# Side-chain requirements of a nanobody against a bacterial CAP domain

Target, from a CAP domain-containing protein of Amylibacter sp. SFDW26: MGCFFPSYADEVQDLTTLLNAERKAKGRKVLRVSDTLNVIAQKHAEDMVANGYFSHTGRDGSTLGKRMKRQGYKFCYAAENIASGQKTPEETMSSWRNSPGHNKNNLSRKSTEVGAGFAGQSMWVLVFGKPC

Starting binder, a 121-residue nanobody (VHH): QVQLVESGGGLVQAGGSLRLSCAASGFTFSRYEMHWYRQAPGKEREWVAAIQGSGSSTHYADSVKGRFTISRDNAKNTVYLQMNSLKPEDTAVYYCNVQKDGSPVWDENYWGQGTQVTVSS

Backbone model:
């Protein structure tokens, strides 16, 4: 038991690595991975799985901005991409690339930081931020 | 300005069907996910279904899977909810919703006025 390392090739880490590769290819600055934004994204992915919904509005009615403020993230810019049903970071990035609103968030010059969440084998969240 | 106008509600017997429509204006409709929510008297508003901007991906609450179908027509800026095999517990006001993300829109959910669906036993 103690000899197992989790085989979480970290889907969260892979997702942000793929995002930054696409950003670099499109002439954007890479985003810094934020531990706080990871927590925010992961909690929302888990909330959607646990409560059976798919929305930027949390089960408690919270907006992204409220969830960020709860974690002490003071932002001047915020955005979120969610996806459900894709099994890999590659499929998830491909789905967002082919969706104009999601792709705009992925490539925005307004973001400086990113966090990712993954739950339920197929629920994906990216949270983009620019701290004030 | 963002406007969402629902229609198609009414009274129907259990087992029946209704089709709701939501006409949207004031934003680039095809860029945004559209949602249906519902609220029964004395209960919290509950998420029902979502559809991606292109129409290529749909999601449903477990309580409506297999009975409800969300769709959109981007040429008409309209989202639909086909409701089949209706049950009395589907009785609610149904709301169309768009959730525009990006700064500063994180606090700006846009809602229609709602359309009443009443399912009699």
């Amino acid at each position: 038991m103690g000899c197992f390392f989790p085989s979480y090739a970290d889907e969260v880490q892979d997702l942000t690595t793929l995002l930054n590769a696409e950003r670099k290819a499109k002439g954007r600055k890479v985003l810094r991975v934020s531990d706080t934004l990871n927590v925010i994204a992961q909690k929302h992915a888990e909330d959607m799985v646990a409560n059976g919904y798919f929305s930027h509005t949390g089960r408690d009615g919270s907006t992204l901005g409220k969830r960020m403020k709860r974690q002490g993230y003071k932002f001047c810019y915020a955005a979120e991409n969610i996806a459900s049903g894709q099994k890999t970071p590659e499929e998830t990035m491909s789905s967002w690339r082919n969706s104009p609103g999601h792709n705009k968030n992925n490539l925005s010059r307004k973001s400086t930081e990113v966090g990712a969440g993954f739950a339920g084998q197929s629920m994906w969240v990216l949270v983009f931020g620019k701290p004030c | 300005q963002v406007q969402l106008v629902e229609s198609g509600g009414g009274l129907v017997q259990a087992g029946g069907s209704l089709r709701l429509s939501c006409a949207a204006s004031g934003f680039t409709f095809s860029r945004y996910e559209m949602h249906w929510y519902r609220q029964a008297p004395g209960k919290e508003r509950e998420w029902v279904a979502a559809i991606q901007g292109s129409g290529s991906s749909t999601h449903y609450a477990d309580s409506v899977k297999g009975r409800f179908t969300i769709s959109r027509d981007n040429a008409k800026n309209t989202v639909y909810l086909q409701m089949n095999s209706l049950k009395p517990e589907d009785t609610a006001v149904y709301y169309c919703n768009v959730q525009k993300d990006g700064s500063p829109v994180w606090d700006e959910n846009y809602w229609g006025q709602g359309t009443q669906v009443t399912v009699s036993s």

The site comprised a target loop containing Phe54 to Thr57, strands spanning Tyr77 to Ser84, and neighbouring helices, one bearing His102 and Asn105. The nanobody's framework lay against the loop, while its CDR3 reached both loop and strands. Numbering is sequential along each chain rather than by an antibody scheme.

All structures were predicted, and every verdict on binding was computed from their interfaces rather than measured. Each mutant was made from, and compared with, the best binder so far, termed the incumbent.

## 1. p.Glu33Ile and p.Gln52Ser

In the starting binder, Glu33 of CDR1 only grazed target Phe54, His56, Ile82 and His102, and Gln52 of CDR2 lightly brushed the same His102. In the model, the two mutations appeared highly detrimental to binding.

Ile33 remained a marginal contact and Ser52 had no consistent partner, although binder Trp106 gained packing against target Ala78. Lost charge or reach may have mattered, but the contacts did not explain so large a decline.

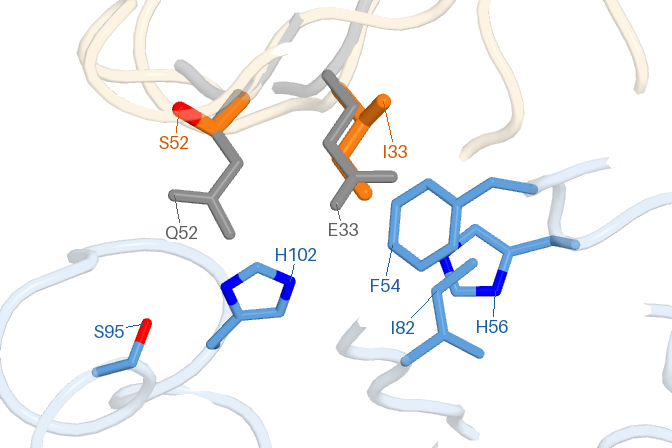
Close-up of p.Glu33Ile and p.Gln52Ser with target Phe54, His56, Ile82 and His102, showing old side chains in gray, new ones in orange and target residues in blue. Only one of the repeated predictions is pictured each time, with dashes for its possible hydrogen bonds; the description keeps to bonds found in a majority of the models.

## 2. p.His59Met and p.Trp106Ile

His59 of CDR2 lay against target Phe54 and Ser84 and hydrogen-bonded to the Ser84 backbone, while Trp106 of CDR3 covered target Gly65 and Phe75. With both replaced, the binder was predicted to rank far below the incumbent.

Met59 kept the packing without the hydrogen bond, and the smaller Ile106 reached only Phe75. Either loss could have been responsible.

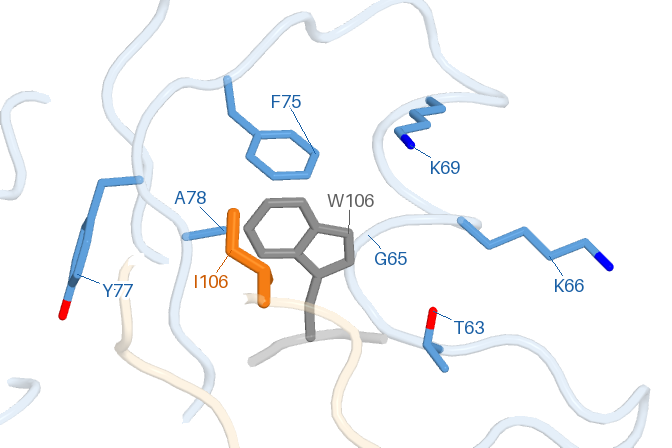
The p.Trp106Ile mutation with target Gly65, Phe75 and Ala78.

## 3. p.Gly102Tyr

Gly102 of CDR3 formed a main-chain hydrogen bond with the backbone of target Ala78. The binder carrying tyrosine here outperformed the incumbent in predicted binding and took its place.

Tyr102 rested on target Ala79 instead, while binder Asp101 gained packing against target His56 and a backbone-to-backbone bond with target Glu80. The added side chain probably covered more of the strand and seated the neighbouring main chain more closely.

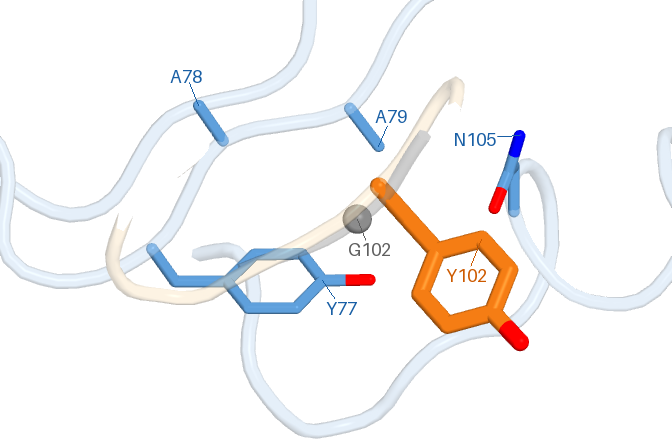
The p.Gly102Tyr mutation with target Tyr77, Ala78, Ala79 and Asn105.

## 4. p.His59Phe and p.Asp107Ile

Binder His59 contacted target Phe54 and Ser84, and Asp107 of CDR3 hydrogen-bonded to target Thr63 and the Lys66 backbone. On making both positions hydrophobic, modelled binding became much worse.

The mutant could not be placed reliably on the target, so its contacts were unknown. Neither new side chain could form hydrogen bonds, a plausible cause that could not be assigned to one position.

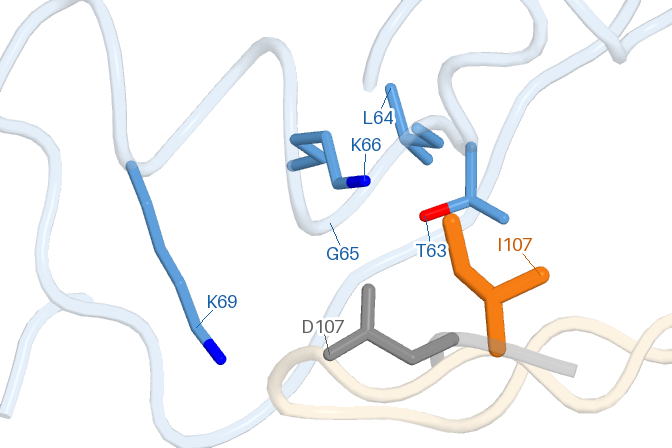
The p.Asp107Ile mutation, overlaid on the earlier design's pose, with target Thr63, Lys66 and Lys69.

## 5. p.Arg31Tyr

Arg31 of CDR1 held its positive charge near that of target Lys104. Checked computationally, the change to tyrosine looked essentially neutral, and the incumbent was retained.

Tyr31 settled against target Pro100 and Gly101. Binder Gln99 gained packing with target His56 but lost a bond to the target's Thr57 backbone. These changes may have cancelled, or the repulsion may have been minor, as is common between exposed, flexible side chains.

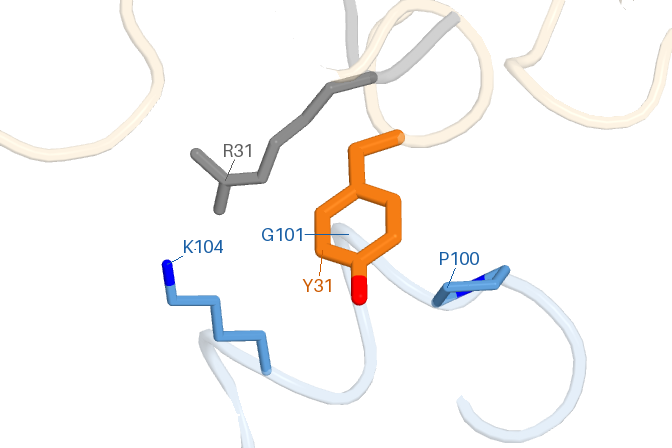
The p.Arg31Tyr mutation with target Pro100, Gly101 and Lys104.

## 6. p.Asp101Arg and p.Asp107Glu

Binder Asp101 touched target His56, hydrogen-bonded to Asn105 and paired its backbone with that of Glu80; binder Asp107 bonded to target Thr63 and the Lys66 backbone. These mutations appeared severely detrimental to predicted binding.

No dependable binding geometry emerged. Arginine reversed a charge and added length, while glutamate moved a carboxylate outward; either might have disturbed the fit of CDR3.

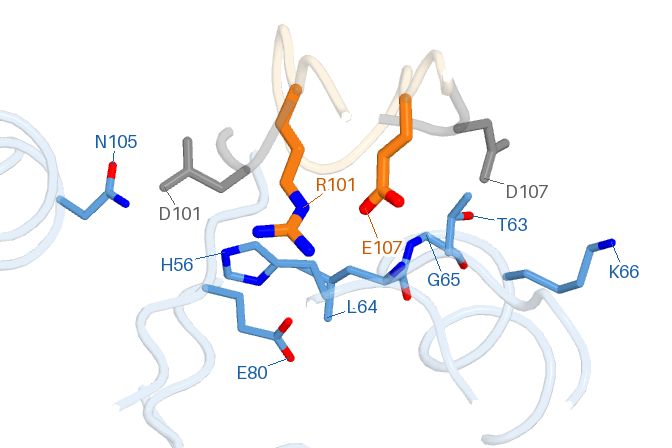
The p.Asp101Arg and p.Asp107Glu mutations, overlaid on the earlier design's pose, with target His56, Thr63, Lys66, Glu80 and Asn105.

## 7. p.Gln52Tyr and p.Asp101Tyr

In the incumbent, Gln52 hydrogen-bonded to target Ser99, and Asp101 engaged target His56, Glu80 and Asn105. With tyrosine at both positions, the binder was expected to rank above the incumbent, and both mutations were carried forward.

Tyr52 fitted against target Phe54 and His102 and hydrogen-bonded to Trp96 and the Ile82 backbone. Tyr101 lay against target His56 and Asn105, preserving the backbone pairing with Glu80. Binder Glu33 also acquired hydrogen bonds to target His56 and His102, with packing against the latter. Tyrosine, a ring with a polar tip, seemed suited to this aromatic yet polar surface, although the credit could not be divided between the mutations.

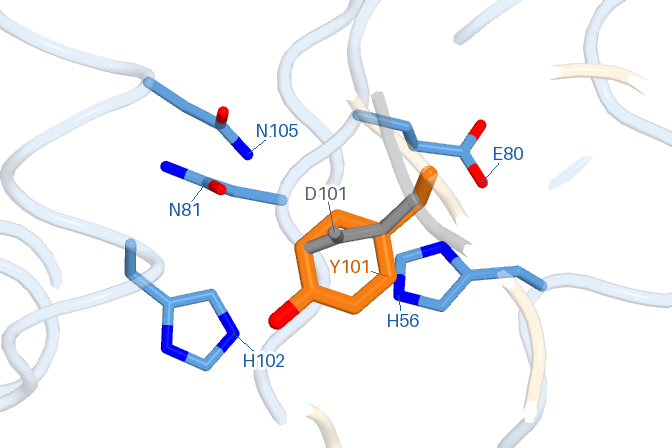
The p.Asp101Tyr mutation with target His56, Glu80 and Asn105.

## 8. p.Tyr52Phe and p.Tyr101His

Binder Tyr52 combined ring packing with bonds to target Ile82 and Trp96, and Tyr101 spanned target His56 and Asn105. The mutant bearing these smaller aromatic residues greatly underperformed the incumbent in modelled binding.

Phe52 retained contact with target Phe54 and His102 but, lacking the hydroxyl, lost the hydrogen bonds. His101 kept target His56 and the Glu80 pairing but no longer packed against Asn105. Aromatic character alone seemed insufficient at one or both positions.

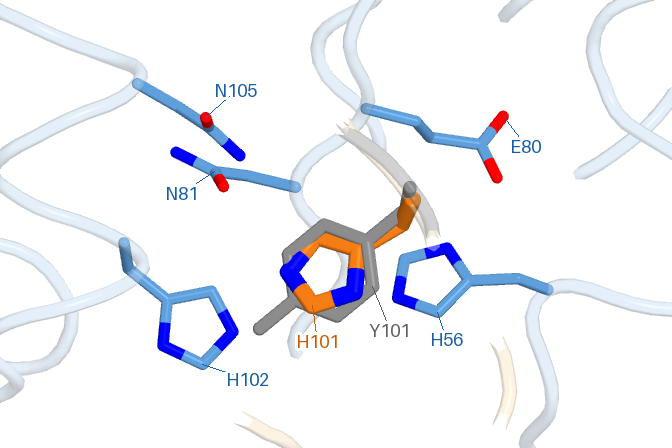
The p.Tyr101His mutation with target His56, Glu80 and Asn105.

## 9. p.Glu33Ile

Binder Glu33 now hydrogen-bonded to target His56 and His102 and lay against the latter. When isoleucine was introduced alone, predicted binding fell sharply.

Ile33 preserved the His102 packing but could not bond to either histidine. The value of glutamate therefore probably lay in its carboxylate.

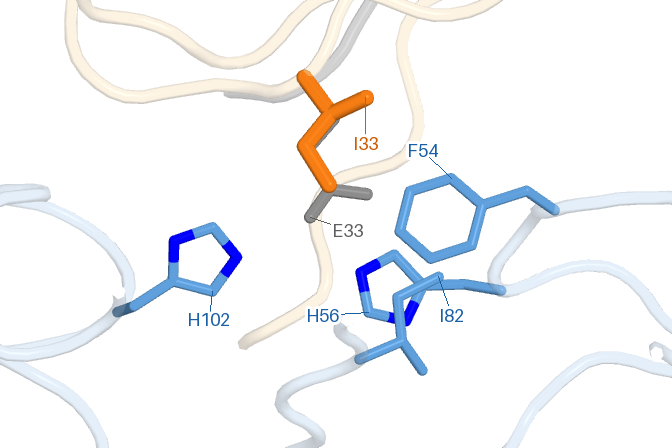
The p.Glu33Ile mutation with target Phe54, His56, Ile82 and His102.

## 10. p.His59Leu

Binder His59 sat against target Phe54 and Ser84. Assessed by computation, the leucine mutant looked like a major downgrade.

Leu59 touched the same residues, but binder Tyr52 lost its bond to target Trp96. The flat, polar imidazole may have helped to position CDR2, although the local contacts did not account for the size of the effect.

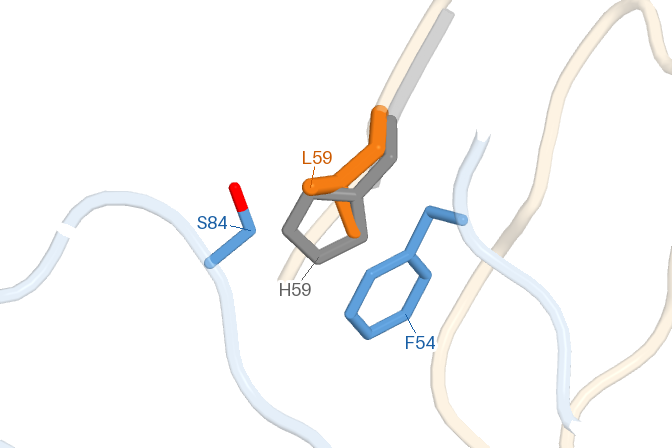
The p.His59Leu mutation with target Phe54 and Ser84.

## 11. p.Ala50Phe and p.Tyr102Asp

Ala50 of CDR2 made only glancing contact with target Phe54, and binder Tyr102 rested on target Ala79. Together, the mutations appeared strongly detrimental to computed binding.

Phe50 gained packing against target Phe54, but Asp102 merely skimmed target Tyr77 to Ala79 and Asn105, and binder Tyr52 lost its bond to target Trp96. Crowding at position 50 and lost coverage at position 102 were both possible causes.

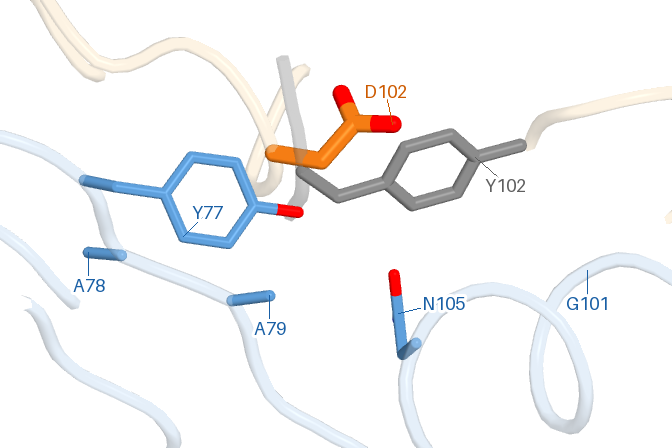
The p.Tyr102Asp mutation with target Tyr77, Ala78, Ala79 and Asn105.

## 12. p.Ala50Phe

Binder Ala50, at the edge of contact with target Phe54, was next mutated alone. With phenylalanine there, the binder was predicted to rank far beneath the incumbent.

The model gave no trustworthy placement. This mutation was thus sufficient for a large decline, leaving the effect of Asp102 in the previous mutant unresolved. The space beside target Phe54 probably could not take a ring without displacing its neighbours.

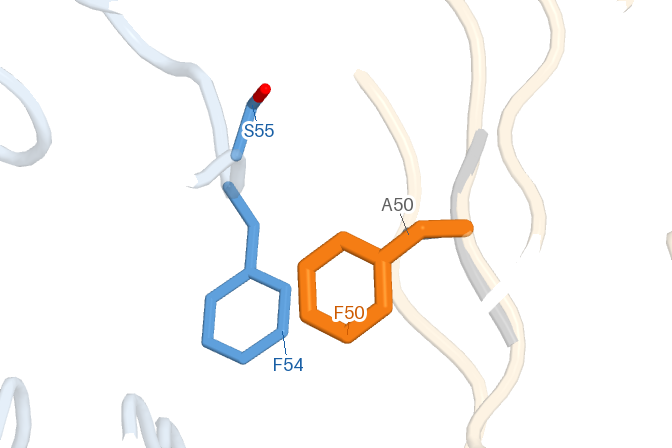
The p.Ala50Phe mutation, overlaid on the earlier design's pose, with target Phe54 and Ser55.

## 13. p.Tyr52Gly

Binder Tyr52 engaged target Phe54, Ile82, Trp96 and His102. The mutant lacking this side chain fell far short of the incumbent in expected binding.

Gly52 made no persistent contact, and binder Glu33 lost both its bond to target His56 and its packing with target His102. Tyr52 therefore seemed to support Glu33 as well as contacting the target directly.

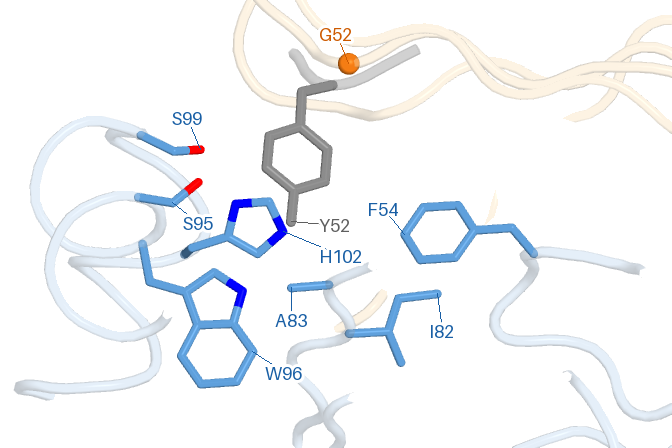
The p.Tyr52Gly mutation with target Phe54, Ile82, Trp96 and His102.

## 14. p.Glu33Asp and p.His59Asn

Binder Glu33 bridged target His56 and His102, while binder His59 met target Phe54 and Ser84. With shorter polar residues at both positions, computed binding worsened greatly.

The position of the mutant on the target was uncertain. Aspartate may have been too short to span the histidines, or asparagine too small to replace the imidazole.

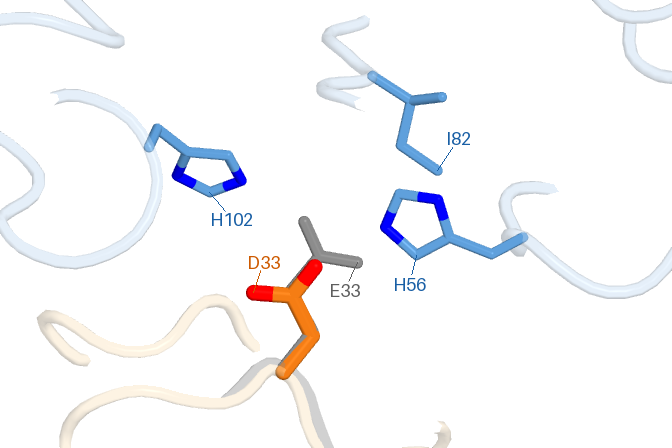
The p.Glu33Asp mutation, overlaid on the earlier design's pose, with target His56, Ile82 and His102.

## 15. p.Tyr102Gln

Binder Tyr102 lay against the strand at target Ala79. In the calculations, the glutamine mutant looked about equivalent, and the incumbent was kept.

Gln102 instead packed against and hydrogen-bonded to target Asn105, while binder Gln99 lost its bond to the target's Thr57 backbone. A ring thus seemed dispensable here, provided the side chain found another partner.

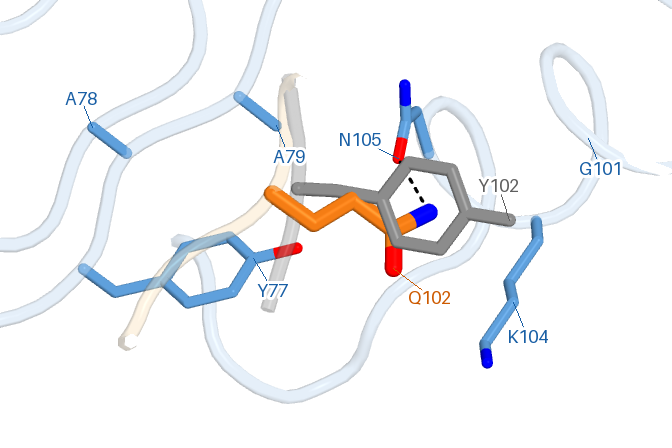
The p.Tyr102Gln mutation with target Ala79, Lys104 and Asn105.

## 16. p.Glu33Thr

Binder Glu33 reached both target His56 and His102 with its carboxylate. Its replacement by threonine appeared very detrimental to modelled binding.

Thr33 scarcely reached target His102, and binder Tyr52 lost its bond to target Trp96. As with the other replacements at this position, the result suggested a need for both length and hydrogen-bond acceptors.

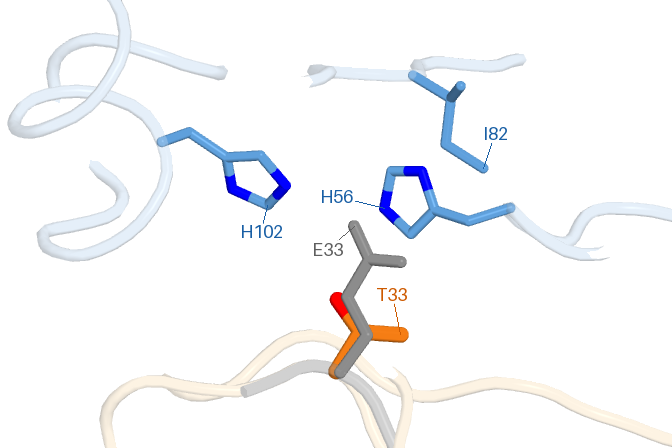
The p.Glu33Thr mutation with target His56, Ile82 and His102.

## The final design and the preferences of the target

The best design was mutant 7, which carried p.Gln52Tyr, p.Asp101Tyr and p.Gly102Tyr. Its interface was modelled with confidence, and its predicted binding far exceeded that of the starting nanobody.

Final sequence: QVQLVESGGGLVQAGGSLRLSCAASGFTFSRYEMHWYRQAPGKEREWVAAIYGSGSSTHYADSVKGRFTISRDNAKNTVYLQMNSLKPEDTAVYYCNVQKYYSPVWDENYWGQGTQVTVSS

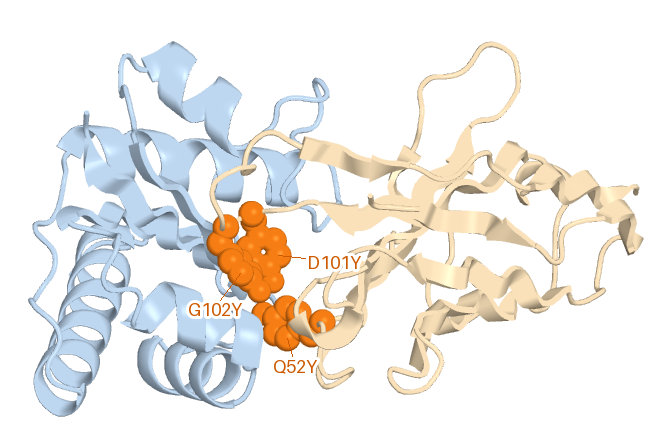
The final complex, with the target in pale blue, the binder in pale orange and side chains differing from the start as orange spheres.

The predictions favored an interdependent group of binder residues around target Phe54, His56 and His102: a long carboxylate at position 33 to bridge the histidines, and tyrosine at 52 to combine ring packing with bonds to target Ile82 and Trp96. Nearby, they favored histidine at 59 and the small alanine at 50. In CDR3, tyrosine at 101 suited target His56 and Asn105, although it was never tested alone, and position 102 accepted tyrosine or glutamine. Position 31 tolerated arginine or tyrosine.

Binder Trp106, against target Ala78, and Asp107, bonded to target Thr63 and Lys69, were changed only alongside other residues, so their importance remained uncertain. Binder His35, Tyr37, Glu44, Trp47, Gln99 and Asn109 held the target loop from Tyr53 to Arg59 but went untested. Overall, the predictions argued against shortening position 33 or making it hydrophobic, removing the side chain at 52, placing a bulky ring at 50, and exchanging the imidazole at 59 for an aliphatic group.